A binder for this site on a Tubby C-terminal domain-containing protein from Bacillales faced a mixed chemical problem. Exposed aromatic and aliphatic side chains lay among acidic and basic ones, many on loops, so covering the greasy patches risked stripping water from their charged neighbours.

The target sequence was: MEQFTYQVPEEMHISTIIPIINEQREAVFEIRKQQHKFLARFVHNTLRGGLPYSYKIANAYGKPLYTIVCAFPGIRYKLTDHLSSQTVPIASHRVHLIEKAYHFRLDNLEYSFEKDYKDVGYLKCNNKQVATVSMPIKTNISLFKKLELDTIIIKSTTQEVASLAAVLYHTFYYYDA

The starting binder, two helices joined by a loop, was: SIIIIILIIRVVKPKRKFRRFMRKFRKSFRRSNGGNDDKALIKIKIFENKVDIIFEKLQLFLAKILEKIDKKEKKS

Computed backbone of the complex, before any changes:
Amino acid sequence: MEQFTYQVPEEMHISTIIPIINEQREAVFEIRKQQHKFLARFVHNTLRGGLPYSYKIANAYGKPLYTIVCAFPGIRYKLTDHLSSQTVPIASHRVHLIEKAYHFRLDNLEYSFEKDYKDVGYLKCNNKQVATVSMPIKTNISLFKKLELDTIIIKSTTQEVASLAAVLYHTFYYYDA
Amino acid sequence: SIIIIILIIRVVKPKRKFRRFMRKFRKSFRRSNGGNDDKALIKIKIFENKVDIIFEKLQLFLAKILEKIDKKEKKS
């Protein structure tokens, strides 16, 4: 299992870049908010395309890996895998834990993502857990450093899976951060 | 159809603000000294889900109206 971390800013703007750091403290991914294009060309099609709740993740060199777009009317999501140039819908349904579970298929691999009531995210591939995403509760040794950013810890089988888990967690947990 | 689009935007913004508020509330609740907070966290999640369902139903209703308008325009 590999470990990655990132810190979530209080507000996220189009210029905000959130680096994700590996165990060697090297930045390996970047999360960014996806900018919507101007409205004049978009009247019918863009309102069906997406809303301002879209996020993308890229590698350290800026090459895009995944993009999640919230489609019209603001409850449907699509995932784009930029390496294979495919876009798939993310299906959702509510589970008995009263939280949405999300499902999608990439290259004959069935993925599912859901959170528990403590907001720990679980990513599974073909019903095998491949990543967890959590926000540990910090002990308050230094209360006067109280404006601490949320720290997110990703544990995954591979670095590629970590990038997918990160963008899923950020979109479905912090999608207006 | 412009009116319906404006209404959808007016639903999305309060939904976003509500989810942000509840996330911060749950974080604050988890930081308080309650090792036995599991039942309360579950109740909070149930409340969040009920509100989220209301927002989703409204979004779907408005989307259906817009879809009907699109269909009528194509026939005309």

All structures and outcomes here were computed from models of the interface, not measured. Each variant was built on the best design so far and compared with it, and mutations were carried forward only where stated. Mutated residues belong to the binder, and the partners they touch belong to the target.

## Variant 1: R16S, R19H, K45S

On the first helix, R16 touched target Y53 and paired with D176, while R19 lay against Y175. On the second, K45 touched Y117 and formed salt bridges with E99 and D119, near the like-charged K115. Replacing all three left computed binding about the same. S16 hydrogen-bonded to D176, H19 kept Y175, and S45 made little contact, suggesting that the lost salt bridges were dispensable in this combination.

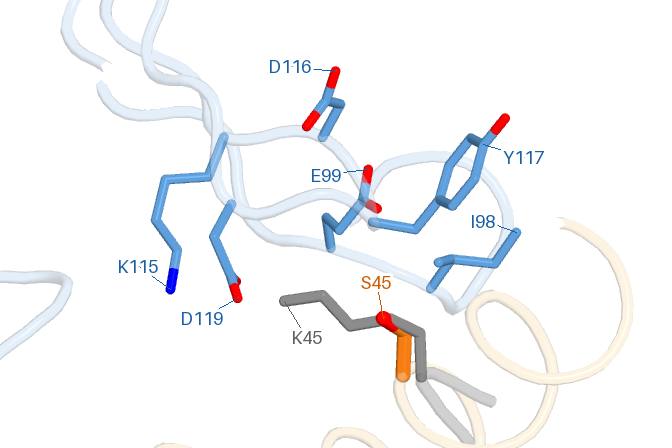
K45S, with the old side chain gray, the new one orange, and target residues including E99, Y117 and D119 blue. Throughout, dashed lines are the polar contacts of just the one model drawn; only those that persist from model to model count as bonds in the text.

## Variant 2: K15W, R19Y, K45M

K15 had grazed target G74 and I75, R19 had met Y175, and K45 had bridged E99 and D119. The variant ranked lower. W15 found no steady partner, Y19 kept Y175, and M45 made only uncharged contacts. The added hydrophobic surface may have been poorly buried.

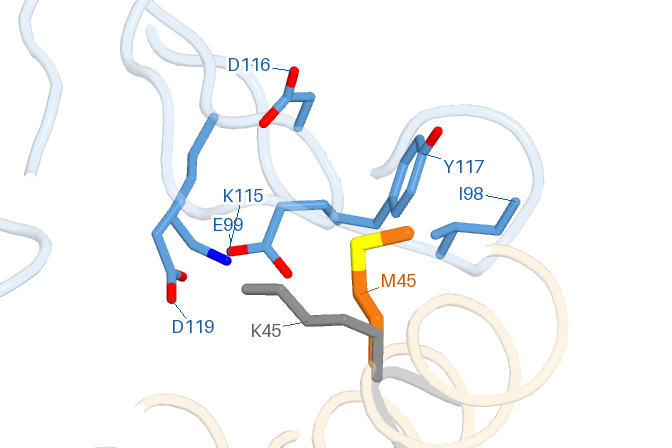
K45M beside target I98, E99 and Y117.

## Variant 3: L60E

L60, on the second helix, rested on target I75. Glutamate made little difference to predicted binding. It still touched I75, probably through its methylene groups, which could leave its charge in water.

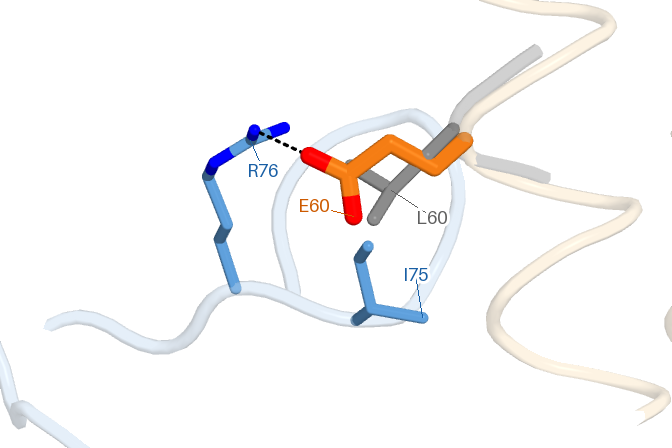
L60E with target I75 and R76.

## Variant 4: I5L, I53L, E56P

I5 touched target L47, I53 touched R94, and E56 formed salt bridges with R94 and K100. These mutations were predicted to impair binding severely. L5 nearly lost L47, L53 kept R94, and P56 lost both bridges. Proline also disrupts helical hydrogen bonding, making it the likeliest cause, though it was not tested alone.

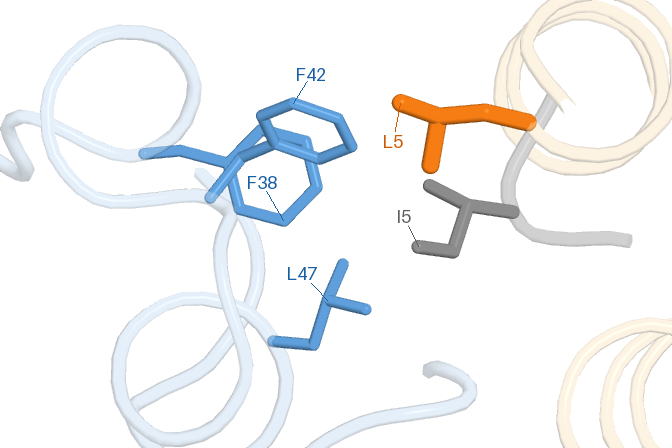
I5L near target F38, F42 and L47.

## Variant 5: R16T, R30W, K45F

R16 paired with target D176, R30 hydrogen-bonded to the K118 backbone, and K45 paired with E99 and D119. Computed binding went down. T16 made only glancing contact, while W30 lay against K118 and I137, and F45 against E99, D116 and Y117. Aromatic packing apparently did not repay the lost polar interactions.

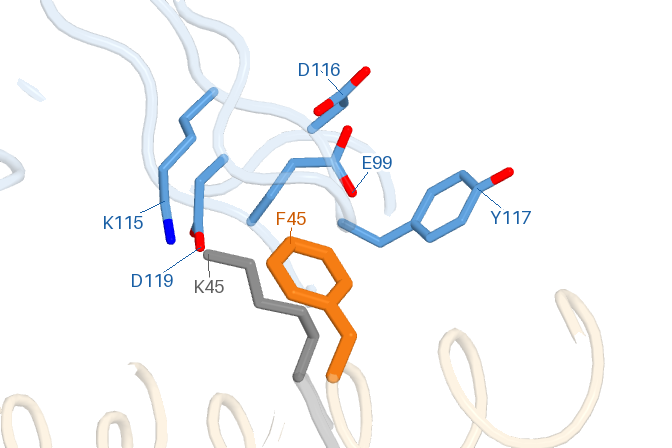
K45F among target E99, D116 and Y117.

## Variant 6: I8N, N49F, Q59M

I8 covered target F72 and P73, while N49 hydrogen-bonded to R94 and Q59 to the P73 backbone. By the model, this variant was less likely to bind. N8 left its hydrophobic patch, F49 and M59 lost the hydrogen bonds, and the binder shifted, obscuring each mutation's share.

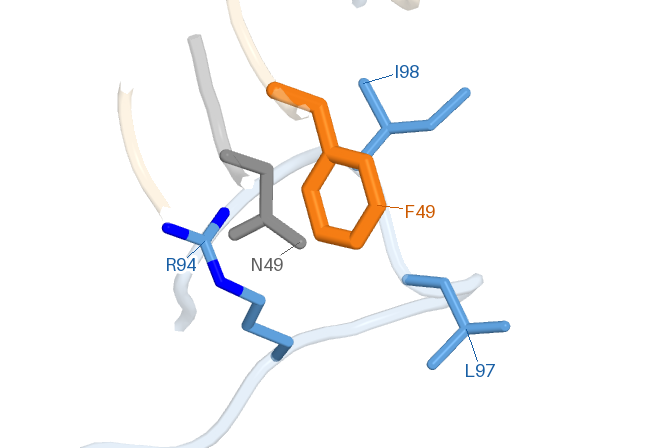
N49F with target R94, L97 and I98.

## Variant 7: K27F, L41F, E73Y

K27 lay on target M135 and paired with D150, L41 touched Y117, and E73 had no steady partner. The variant was predicted to bind more weakly. F27 kept M135 but lost D150, F41 added K118, and Y73 remained free. The missing salt bridge was a plausible cause.

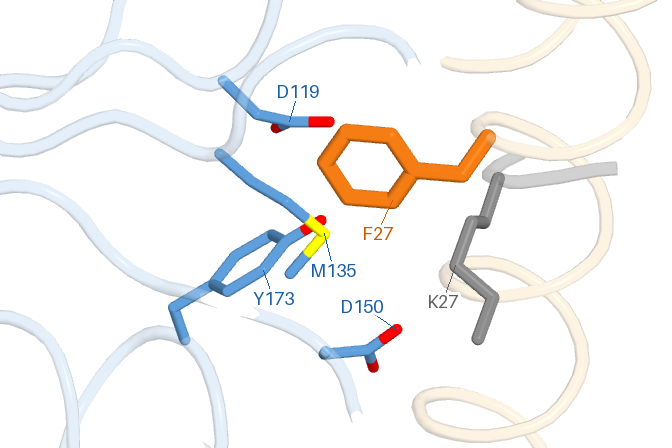
K27F beside target M135 and D150.

## Variant 8: R16H

R16, the partner of target Y53 and D176, was mutated alone. Histidine was predicted to improve binding and was carried forward. It touched Y53, D176 and A177, exchanging the salt bridge for a hydrogen bond to the D176 backbone. A compact ring may have fitted the end of the target chain more closely.

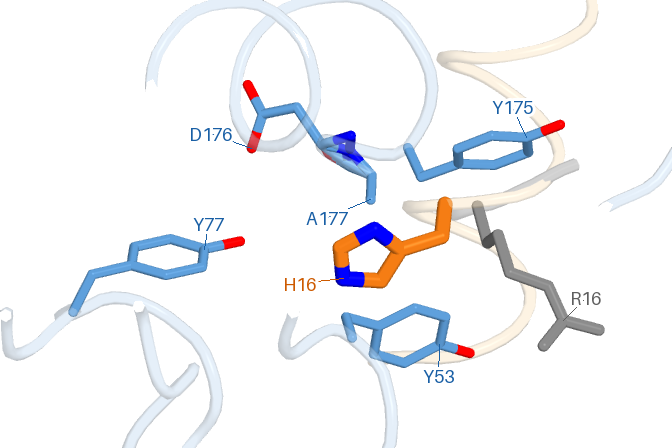
R16H with target Y53, D176 and A177.

## Variant 9: H16A, K27Q, I53Y

H16 touched target Y53, D176 and A177, K27 paired with D150, and I53 met R94. This combination ranked lower. A16 retained only A177, Q27 traded its salt bridge for a hydrogen bond to Y173, and the new tyrosine stayed on R94. Losing either the ring or the charge could have been responsible.

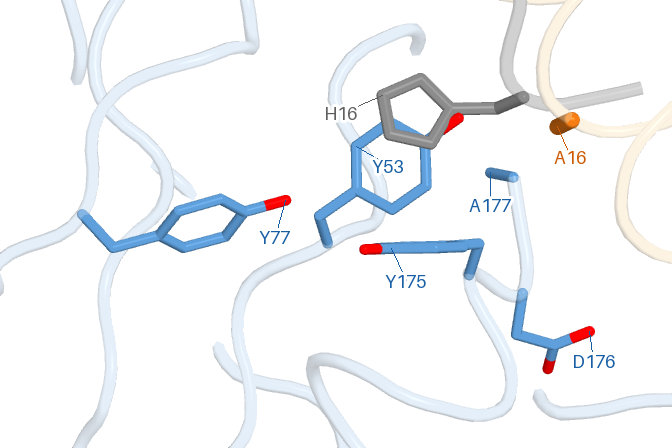
H16A near target Y53, D176 and A177.

## Variant 10: L41A

L41, early in the second helix, leaned on target Y117. With alanine, computed binding held about level. A41 still reached the tyrosine, so a methyl group seemed sufficient.

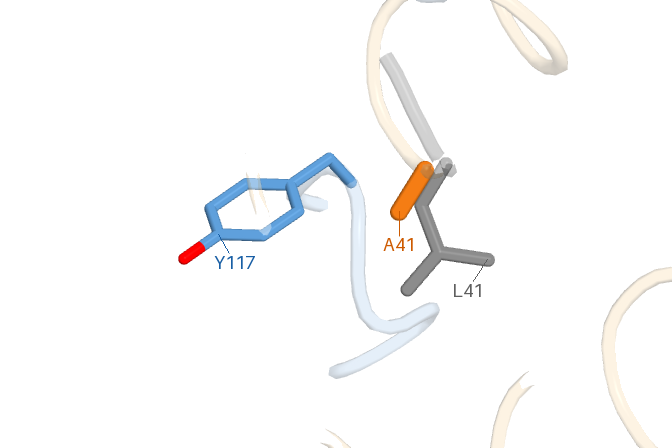
L41A beside target Y117.

## Variant 11: V12M, H16S, R26K

V12 touched target L51 and Y53, H16 sat against Y53, D176 and A177, and R26 paired with D119. The mutations were predicted to impair binding. M12 now met L51 and P52, S16 hydrogen-bonded to the A177 backbone, and K26 kept its bridge. Losing the histidine's packing may have contributed.

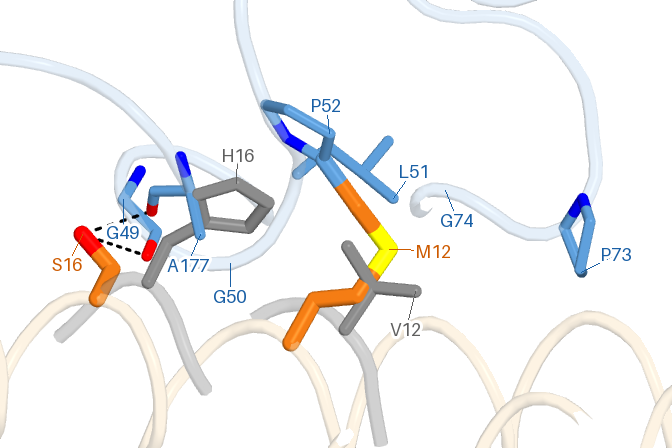
H16S and V12M with target L51, P52 and A177.

## Variant 12: R23F, G34A, A63L

R23 lay across target Y173 and Y174, G34 in the binder's loop brushed T139, and A63 faced P73. Computed binding fell. F23 met D119, M135 and Y174, A34 had no steady contact, and L63 reached F72 and I75. Binder I8 lost F72, perhaps through crowding by the leucine.

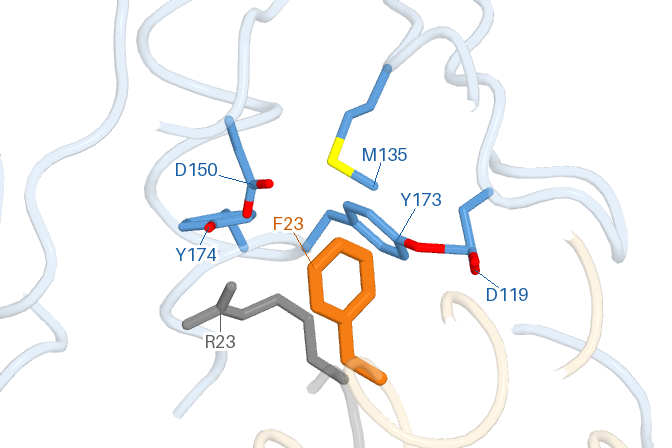
R23F among target M135, Y173 and Y174.

## Variant 13: V12N, K15R, Q59I

V12 touched target L51 and Y53, K15 skimmed G74 and I75, and Q59 hydrogen-bonded to the P73 backbone. The variant was predicted to bind more tightly and became the best design so far. N12 and R15 hydrogen-bonded to the backbones of P73 and G74, respectively, while I59 covered P73 and I75. The helices seemed to divide this loop's polar and hydrophobic needs between them, although no mutation was isolated.

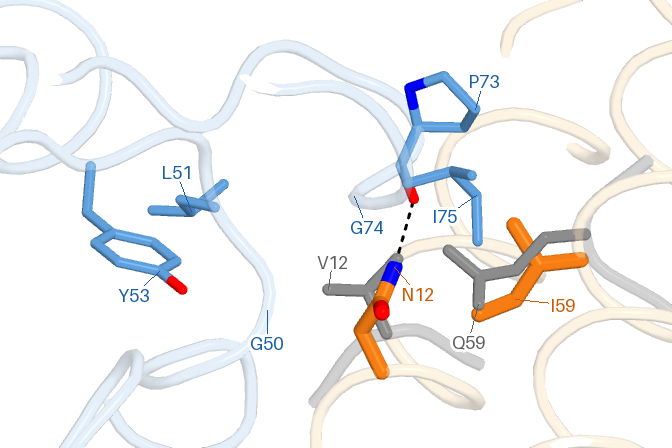
V12N and Q59I around target P73, G74 and I75.

## Variant 14: I9F

I9, early in the first helix, contacted target G50 and L51. The phenylalanine variant ranked about the same. Its ring also reached L39, L47 and F72, and the contacts did not explain why this brought no gain.

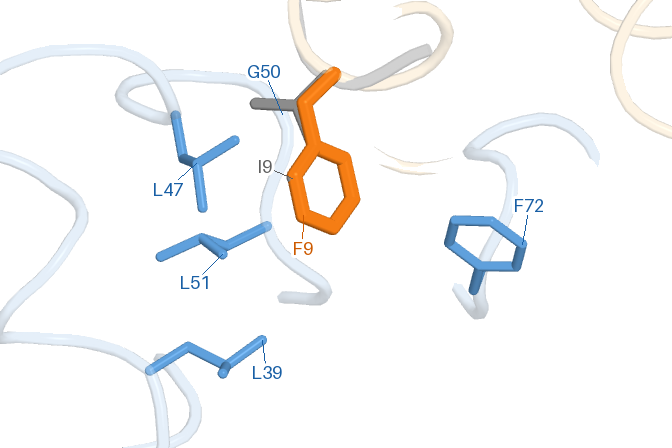
I9F among target L39, L47, L51 and F72.

## Variant 15: G35D

Loop residue G35 scarcely reached target K118. Aspartate left predicted binding essentially unchanged. D35 formed a salt bridge with K118 while binder D38 lost its own, so one pairing probably just replaced another.

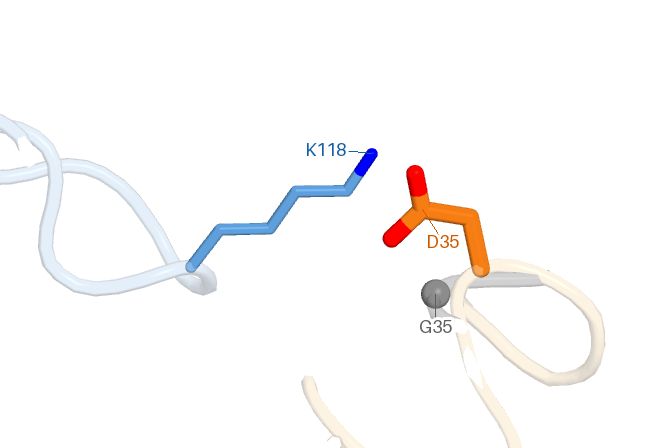
G35D beside target K118.

## Variant 16: R19L

R19 rested against target Y175. Leucine was predicted to impair binding. It still touched Y175, so the contacts offered no clear explanation, though a polar residue may better suit this region near the acidic D176.

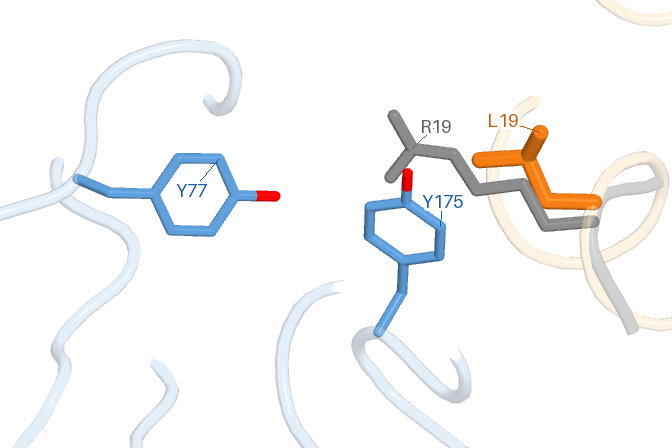
R19L with target Y77 and Y175.

## Variant 17: R19H, I42L, I59A

R19 met target Y175, I42 touched I98 and Y117, and I59 covered P73 and I75. Computed binding dropped sharply. H19 and L42 kept their partners, but A59 only grazed P73. Since R19H had been tolerated within variant 1, lost packing at binder position 59 was the leading, unproven explanation.

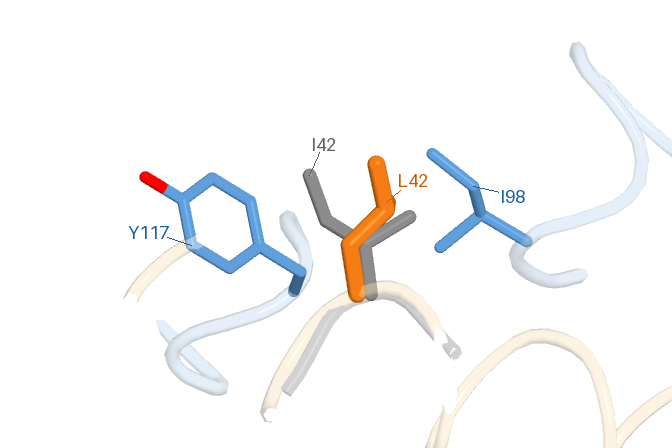
I42L with target I98 and Y117.

## Variant 18: D52E

D52, midway along the second helix, formed a salt bridge with target R94. By the model, the glutamate variant was about as likely to bind. E52 hardly touched R94, suggesting that this bridge contributed little.

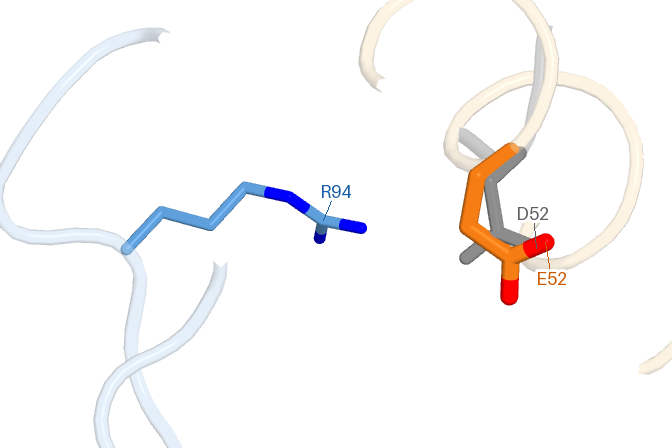
D52E beside target R94.

## What the predictions favored

The best design overall was variant 13, which carried V12N, K15R, R16H and Q59I and ranked far higher than the start. Its sequence was: SIIIIILIIRVNKPRHKFRRFMRKFRKSFRRSNGGNDDKALIKIKIFENKVDIIFEKLILFLAKILEKIDKKEKKS

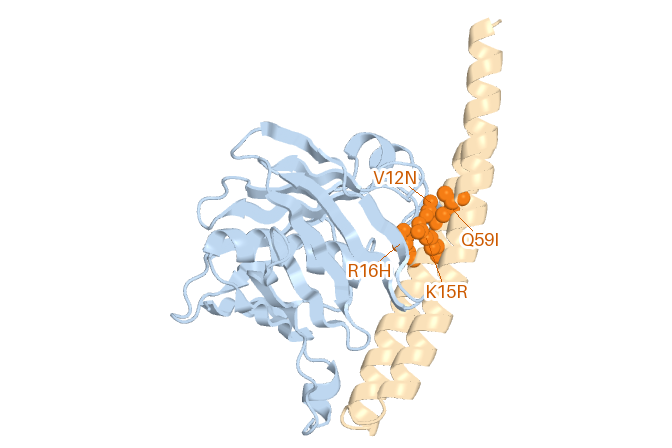
The final complex, with the target pale blue, the binder pale orange, and side chains that differ from the start as orange spheres.

The predictions favored a binder that met the target's P73 to I75 loop with hydrogen-bonding side chains at positions 12 and 15 and a substantial hydrophobic one at 59. Near the end of the target chain, single mutations gave the clearest evidence, favoring histidine over arginine at binder position 16 and arginine over leucine at 19.

Combined mutations suggested, less firmly, keeping binder I8 on target F72 and P73, R23 on Y173 and Y174, a positive charge at 27 for D150, and an acid at 56 for R94 and K100. Binder positions 9, 35, 41, 52 and 60 tolerated the replacements tried. The predictions disfavored designs that put proline in the second helix, trimmed position 59 to alanine, or exchanged charged interface residues for bulky hydrophobic ones.